# Reading a Binder Surface on Glutaredoxin 2

The surface this binder covers is a mixed one: an exposed tryptophan with a cysteine and a histidine close by in sequence, several acidic residues, and a tyrosine beside an arginine. It belongs to Glutaredoxin 2 from Caballeronia, one of a family of small redox proteins that act on disulfide bonds. Structures and outcomes here are all computed, not measured; they are likely but unverified.

Target sequence, glutaredoxin 2: MTEEGAPFVLYGRAWCHLCEDMRAELEPIAKRFGVGIQWIDIDEDPLLDARYNERVPVLMLDGIELCHYRLDRDAVHAALRQRRP

Starting binder, a 92-residue minibinder: PLIDLIRDYFPGETAERLYRMRRREIEIDIRQLLRIFPGGEISEEEVYEIVREFMRRQVDRRLGREYSEEQLNALKRLVDALAAEHAARAFQ

On the target, W15 lies in a loop with R13, A14 and C16, and H17, L18 and E20 follow in a helix. D43 and D49 add negative charge, as does E54, which shares a loop region with V56. Y69 and R70 complete the patch. The binder meets this surface mainly with its helices 2 and 3.

Each candidate below is built from the best design so far, which at first is the starting binder, and replaces it only if it ranks higher.

## E25H and R61E

On helix 2, E25 becomes histidine, and on helix 3, R61 becomes glutamate. How does this pair compare with the starting binder?

The candidate is predicted to bind about equally well, so the starting binder stays in place. H25 still packs on the target's W15 and adds an H-bond to D43. R61 had formed a salt bridge with E20, and E61 has no steady contact. A gain and a loss may be offsetting each other, since glutamate cannot pair with another acid.

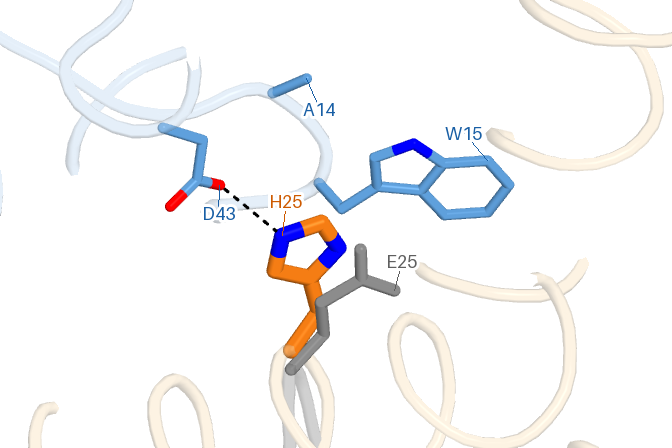
Close-up of E25H, with the old side chain in gray, the new one in orange and target residues A14, W15 and D43 in blue. Throughout, dashed lines are the polar contacts of just the one model drawn; only those that persist from model to model count as bonds in the text.

## R31S and R62Q

What follows when R31 on helix 2 becomes serine and R62 on helix 3 becomes glutamine?

This candidate is expected to be a far weaker binder, and it is set aside. R31 had a salt bridge with E54; R62 had one with E20 and also packed on A14 and W15. The model finds no placement for the variant that it trusts, so new contacts cannot be read. Both substitutions remove positive charge facing target acids, a plausible reason, though the two effects are not separated.

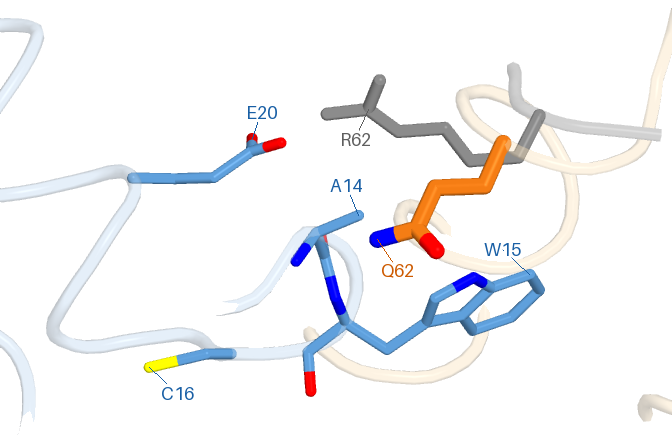
Close-up of R62Q, laid onto the earlier design's pose, with target residues A14, W15, C16 and E20.

## Q32W and R35Y

Two helix 2 residues change together: Q32 to tryptophan and R35 to tyrosine. Does the larger aromatic surface help?

By the model, this candidate is much less likely to bind, and the starting binder remains the best design so far. Q32's side chain had made H-bonds to the backbone of E54 and V56. R35 had paired with E54, H-bonded to Y69 and packed on it. The variant's position is uncertain. Tryptophan cannot replace glutamine's amide and tyrosine lacks arginine's charge, so either loss might contribute.

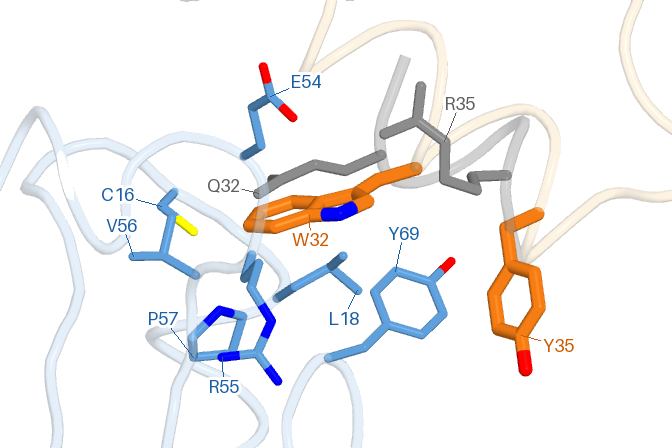
Close-up of Q32W and R35Y, with target residues C16, L18, E54, R55, V56, P57 and Y69.

## R24W

R24 sits on helix 2. What does tryptophan do in its place?

It underperforms badly in silico, and the starting binder is kept. R24 forms salt bridges with D43 and D49, although it also lies near R13, which has the same charge. The W24 variant has no reliable predicted pose. As the only substitution here, it points to the value of positive charge opposite the two aspartates, which neutral tryptophan cannot supply.

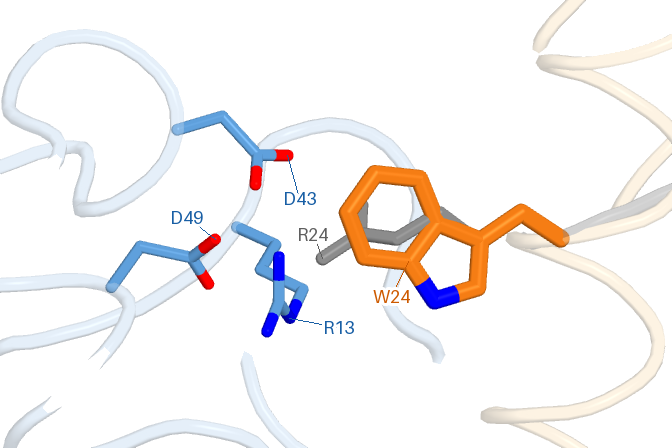
Close-up of R24W, laid onto the earlier design's pose, with target residues R13, D43 and D49.

## Q58N

On helix 3, Q58 becomes asparagine, which has the same amide on a shorter side chain. Is the difference in length important?

The substitution is predicted to weaken binding greatly, so it is not carried forward. N58 still packs on W15, but the H-bond from Q58's side chain to the backbone of A14 is gone. Elsewhere, I50 no longer packs on H17. The shorter side chain may not reach A14, though these modest losses do not fully explain so large a drop.

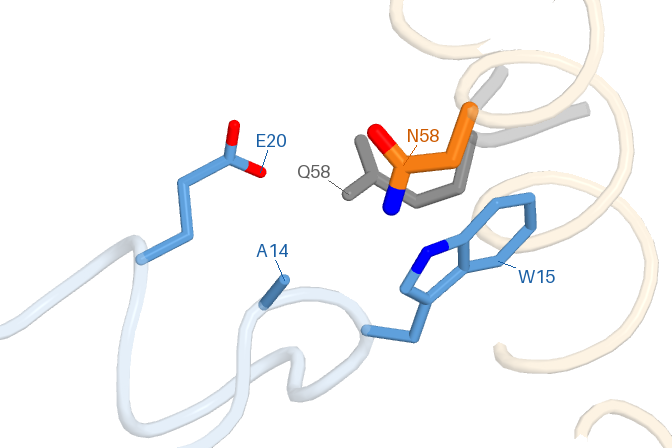
Close-up of Q58N, with target residues A14, W15 and E20.

## I36W

I36 lies near the end of helix 2. How does a much bulkier tryptophan fare there?

It is a poorer predicted binder than the best design so far, which is unchanged. I36 packs on L18 and Y69. W36 keeps L18 and picks up R70, but gives up Y69. Tryptophan may simply be too large to fit this spot well.

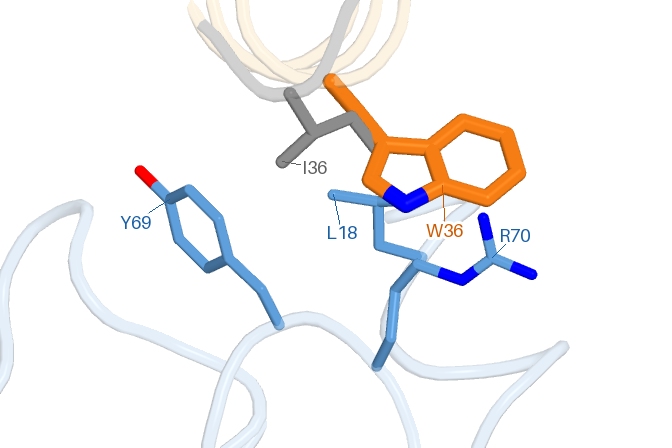
Close-up of I36W, with target residues L18, Y69 and R70.

## M55K and V59L

Helix 3 takes two substitutions, M55 to lysine and V59 to leucine. What do they do together?

The pair is expected to bind far more weakly, and the starting binder holds its place. Both original residues pack on W15. The model is unsure where the new candidate sits, so their replacements cannot be judged by contact. Lysine puts a charge where a nonpolar side chain had met tryptophan, which makes it the likelier problem, but no test separates it from V59L.

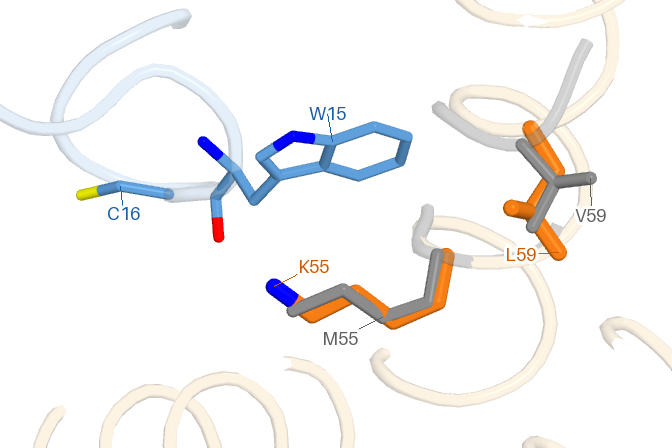
Close-up of M55K and V59L, with target residues W15 and C16.

## R62Q and L63H

Here neighbors on helix 3 change: R62 to glutamine and L63 to histidine. How does the candidate rank?

It ranks far below the best design so far and is dropped, a much poorer predicted binder. R62 had packed on A14 and W15 and paired with E20, while L63 had packed on W15. No dependable pose emerges for the variant. Lost charge at 62 and a more polar side chain at 63 could both matter, and their shares are unknown.

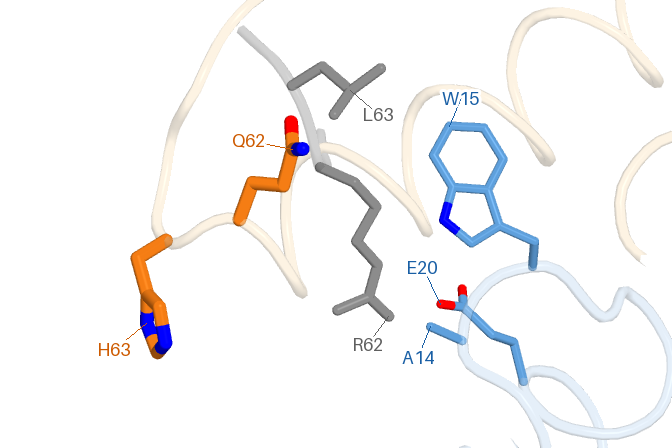
Close-up of R62Q, laid onto the earlier design's pose beside L63H, with target residues A14, W15 and E20.

## E25F and Q58V

What if E25 on helix 2 becomes phenylalanine while Q58 on helix 3 becomes valine?

The model makes this candidate much less likely to bind, so neither substitution is kept. E25 had packed on W15; Q58 had done the same and H-bonded to A14's backbone. The predicted placement is too uncertain to show what replaces them. Valine has no side-chain group for that H-bond, which fits the drop seen with Q58N, but F25 may share the blame.

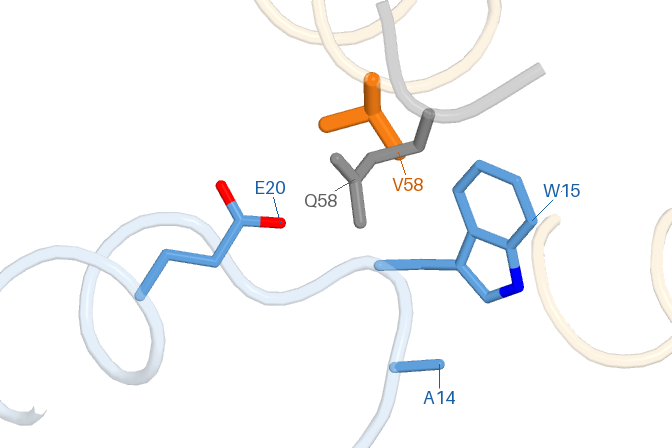
Close-up of Q58V, with target residues A14, W15 and E20.

## F37L and R62I

F37, in the loop after helix 2, becomes leucine, and R62 on helix 3 becomes isoleucine. What is the combined effect?

This candidate underperforms by a wide margin in silico, leaving the starting binder in front. F37 had only a marginal contact with R70, whereas R62 had paired with E20 and packed on A14 and W15. The variant cannot be positioned with confidence. Isoleucine cannot form a salt bridge, so R62I is the more obvious suspect, though not a proven one.

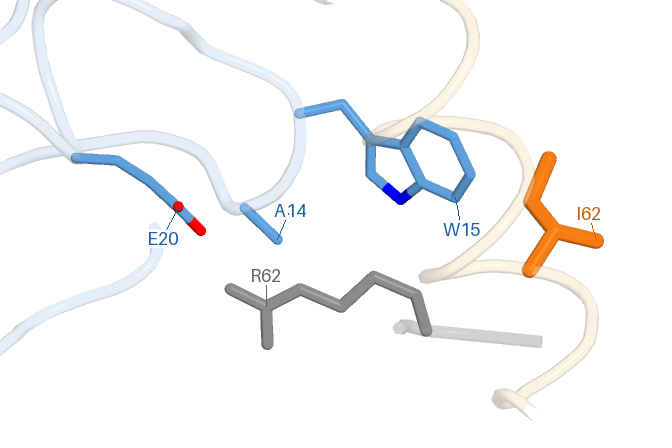
Close-up of R62I, laid onto the earlier design's pose, with target residues A14, W15 and E20.

## E25I and L33I

Both of these helix 2 positions, E25 and L33, become isoleucine. Does the added branching suit the site?

Binding is predicted to weaken sharply, and the best design so far does not change. E25 had packed on W15 and L33 on L18. The pose is unreliable, and the earlier contacts do not explain why such modest changes in size would cost so much.

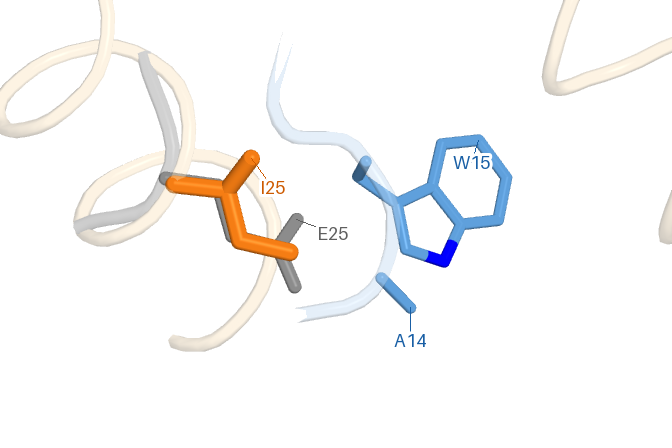
Close-up of E25I, with target residues A14 and W15.

## R24K and F54M

R24 on helix 2 becomes lysine, keeping its positive charge, and F54 on helix 3 becomes methionine, staying nonpolar. Are these milder swaps tolerated?

Together they make a far weaker predicted binder, and the starting binder stays. R24 had paired with D43 and D49. F54 had packed on W15, C16, H17 and E20. The model offers no trustworthy pose. Losing the aromatic ring at 54 might be costly, but the pair leaves that open.

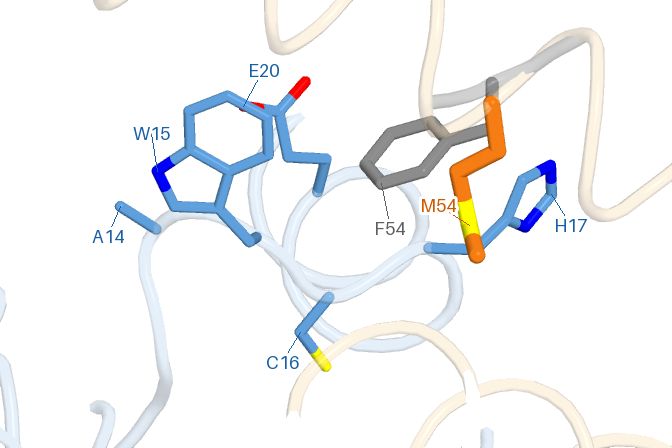
Close-up of F54M, laid onto the earlier design's pose, with target residues A14, W15, C16, H17 and E20.

## Q32H and R62I

On helix 2, Q32 becomes histidine; on helix 3, R62 becomes isoleucine. How does this candidate compare?

It is expected to be a much weaker binder and goes no further. Q32 had H-bonded to the backbone of E54 and V56, and R62 had paired with E20 and packed on A14 and W15. Where the variant would settle is unclear. Isoleucine's missing charge is one possible cause; histidine's part cannot be isolated.

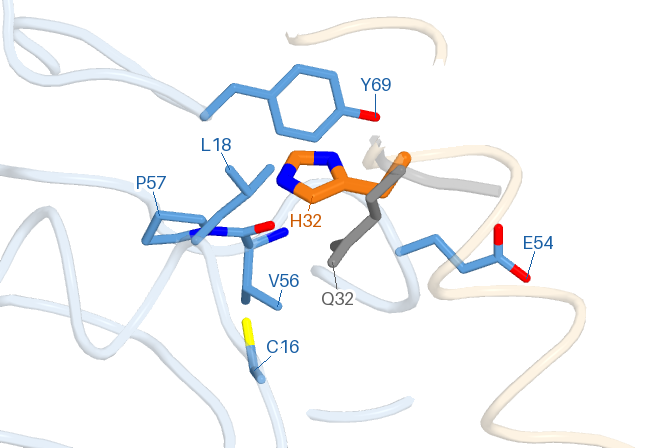
Close-up of Q32H, laid onto the earlier design's pose, with target residues C16, L18, E54, V56, P57 and Y69.

## E25H

On helix 2, E25 becomes histidine, this time with R61 left as arginine. What does the single substitution do?

It outperforms the starting binder in silico and becomes the best design so far. H25 keeps the packing on W15 and gains an H-bond to D43. Glutamate would share D43's negative charge, so histidine is plausibly the better neighbor. Set against the earlier pair, this result suggests that R61E had cancelled the benefit.

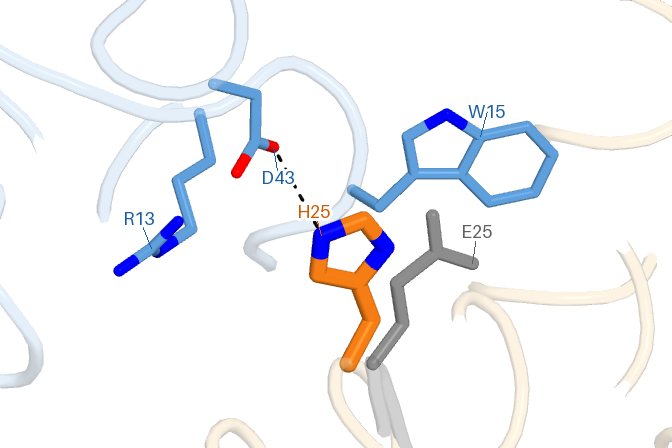
Close-up of E25H, with target residues R13, W15 and D43.

## R22L

Starting now from the design with H25, R22 on helix 2 becomes leucine. Does losing this arginine matter?

Hardly: predicted binding is about the same, and the H25 design is retained. L22 packs on W15, as R22 did. Nearby, M21 also packs on W15, D29 gains an H-bond to H17, and L33 moves from L18 to H17. R22 had no salt bridge to lose, which may be why the change is neutral.

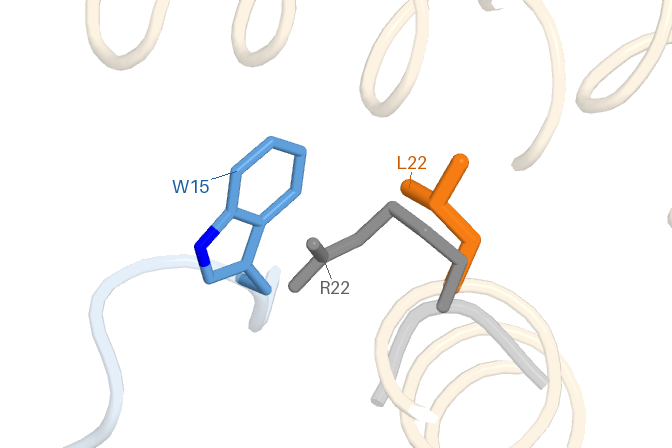
Close-up of R22L, with target residue W15.

## F37M

In the loop after helix 2, F37 becomes methionine. What is the effect?

There is no real change in predicted binding, so F37 stays. Like phenylalanine before it, M37 only grazes R70. With so little contact on either side of the swap, a neutral result is unsurprising.

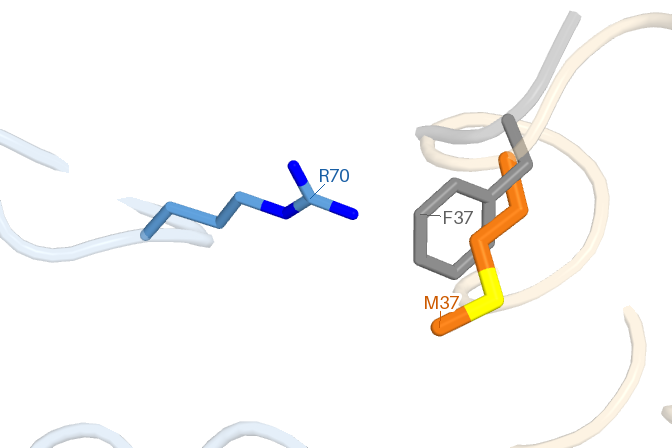
Close-up of F37M, with target residue R70.

## I36V and F37Y

I36, near the end of helix 2, becomes valine, and F37 in the following loop becomes tyrosine. How do they do together?

The pair is a better predicted binder than the H25 design and becomes the best design so far. V36 keeps the packing on L18, Y69 and R70, while Y37 forms an H-bond to R70. R35 also gains a salt bridge with E54, and L33 loses its packing on L18. Tyrosine's hydroxyl allows an H-bond that phenylalanine's side chain cannot make, but credit belongs to the pair.

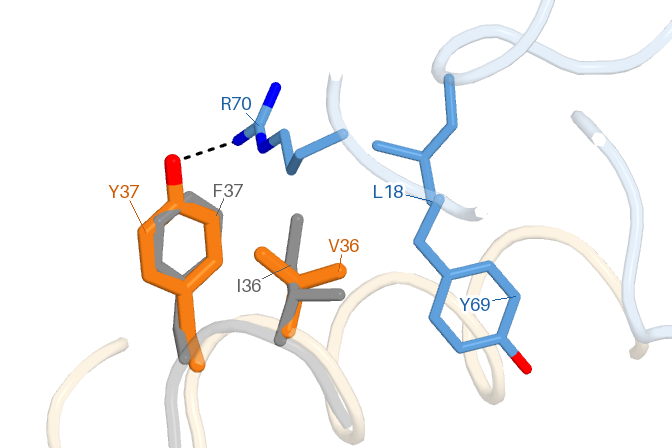
Close-up of I36V and F37Y, with target residues L18, Y69 and R70.

## Q32Y

With H25, V36 and Y37 all in place, Q32 on helix 2 becomes tyrosine. Does it improve the design?

No, it is predicted to weaken binding greatly, and Q32 is kept. Y32 H-bonds to R13 and packs on C16, L18, E54, V56 and Y69, yet the H-bonds to the backbone of E54 and V56 are lost. That loss may outweigh the broader packing, although the contacts alone do not account for the size of the drop.

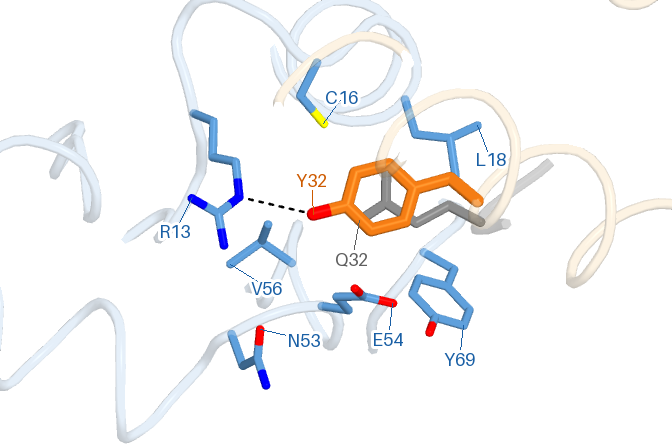
Close-up of Q32Y, with target residues R13, C16, L18, N53, E54, V56 and Y69.

## The design that remains

The overall best design carries E25H, I36V and F37Y, and the model expects it to be a far stronger binder than the starting one.

Final binder sequence: PLIDLIRDYFPGETAERLYRMRRRHIEIDIRQLLRVYPGGEISEEEVYEIVREFMRRQVDRRLGREYSEEQLNALKRLVDALAAEHAARAFQ

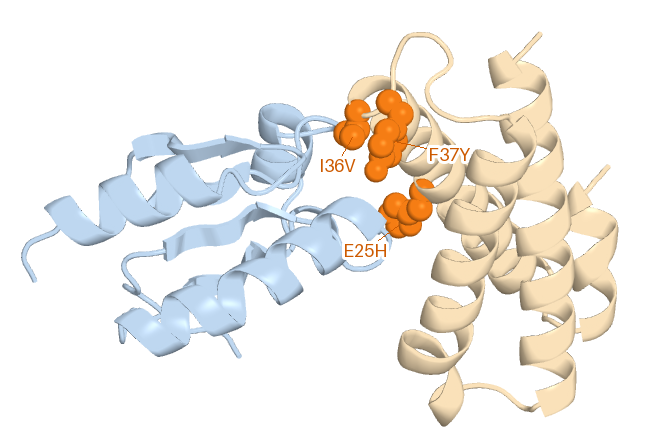
The whole final complex, with the target in pale blue, the binder in pale orange and the side chains that differ from the start as orange spheres.

## What this target wants from a binder

W15 is the center of the predicted interface. F54, M55, V59 and L63 give it a largely nonpolar surface, and the predictions favor keeping that character, although these positions were changed only in pairs. Position 22 is more forgiving, since arginine and leucine perform alike. At 25, histidine is favored because it packs on W15 and also H-bonds to D43; phenylalanine and isoleucine appeared only in pairs that failed.

The target's acids call for positive charge. R24 faces D43 and D49, and replacing it with tryptophan alone is predicted to be very costly. R61 pairs with E20, and glutamate there seems to cancel the gain from H25. R31 and R35 pair with E54. Every pair that altered R31, R35 or R62 ranked far worse, so caution is sensible, even if no single residue can be blamed.

Q32 and Q58 reach the target's backbone through their side chains. Tyrosine at 32 and asparagine at 58, each tested alone, are predicted to be very harmful, so extra packing or a similar amide is no safe substitute.

Near Y69 and R70, position 36 favors a compact aliphatic side chain over tryptophan. Position 37 tolerates methionine, and tyrosine offers an H-bond to R70, with its benefit seen only alongside V36. Overall, the predictions favor nonpolar packing around W15, positive charge opposite the acids and intact H-bonds to the backbone. They advise against bulk at 36, lost charge at 24 and swaps at either glutamine.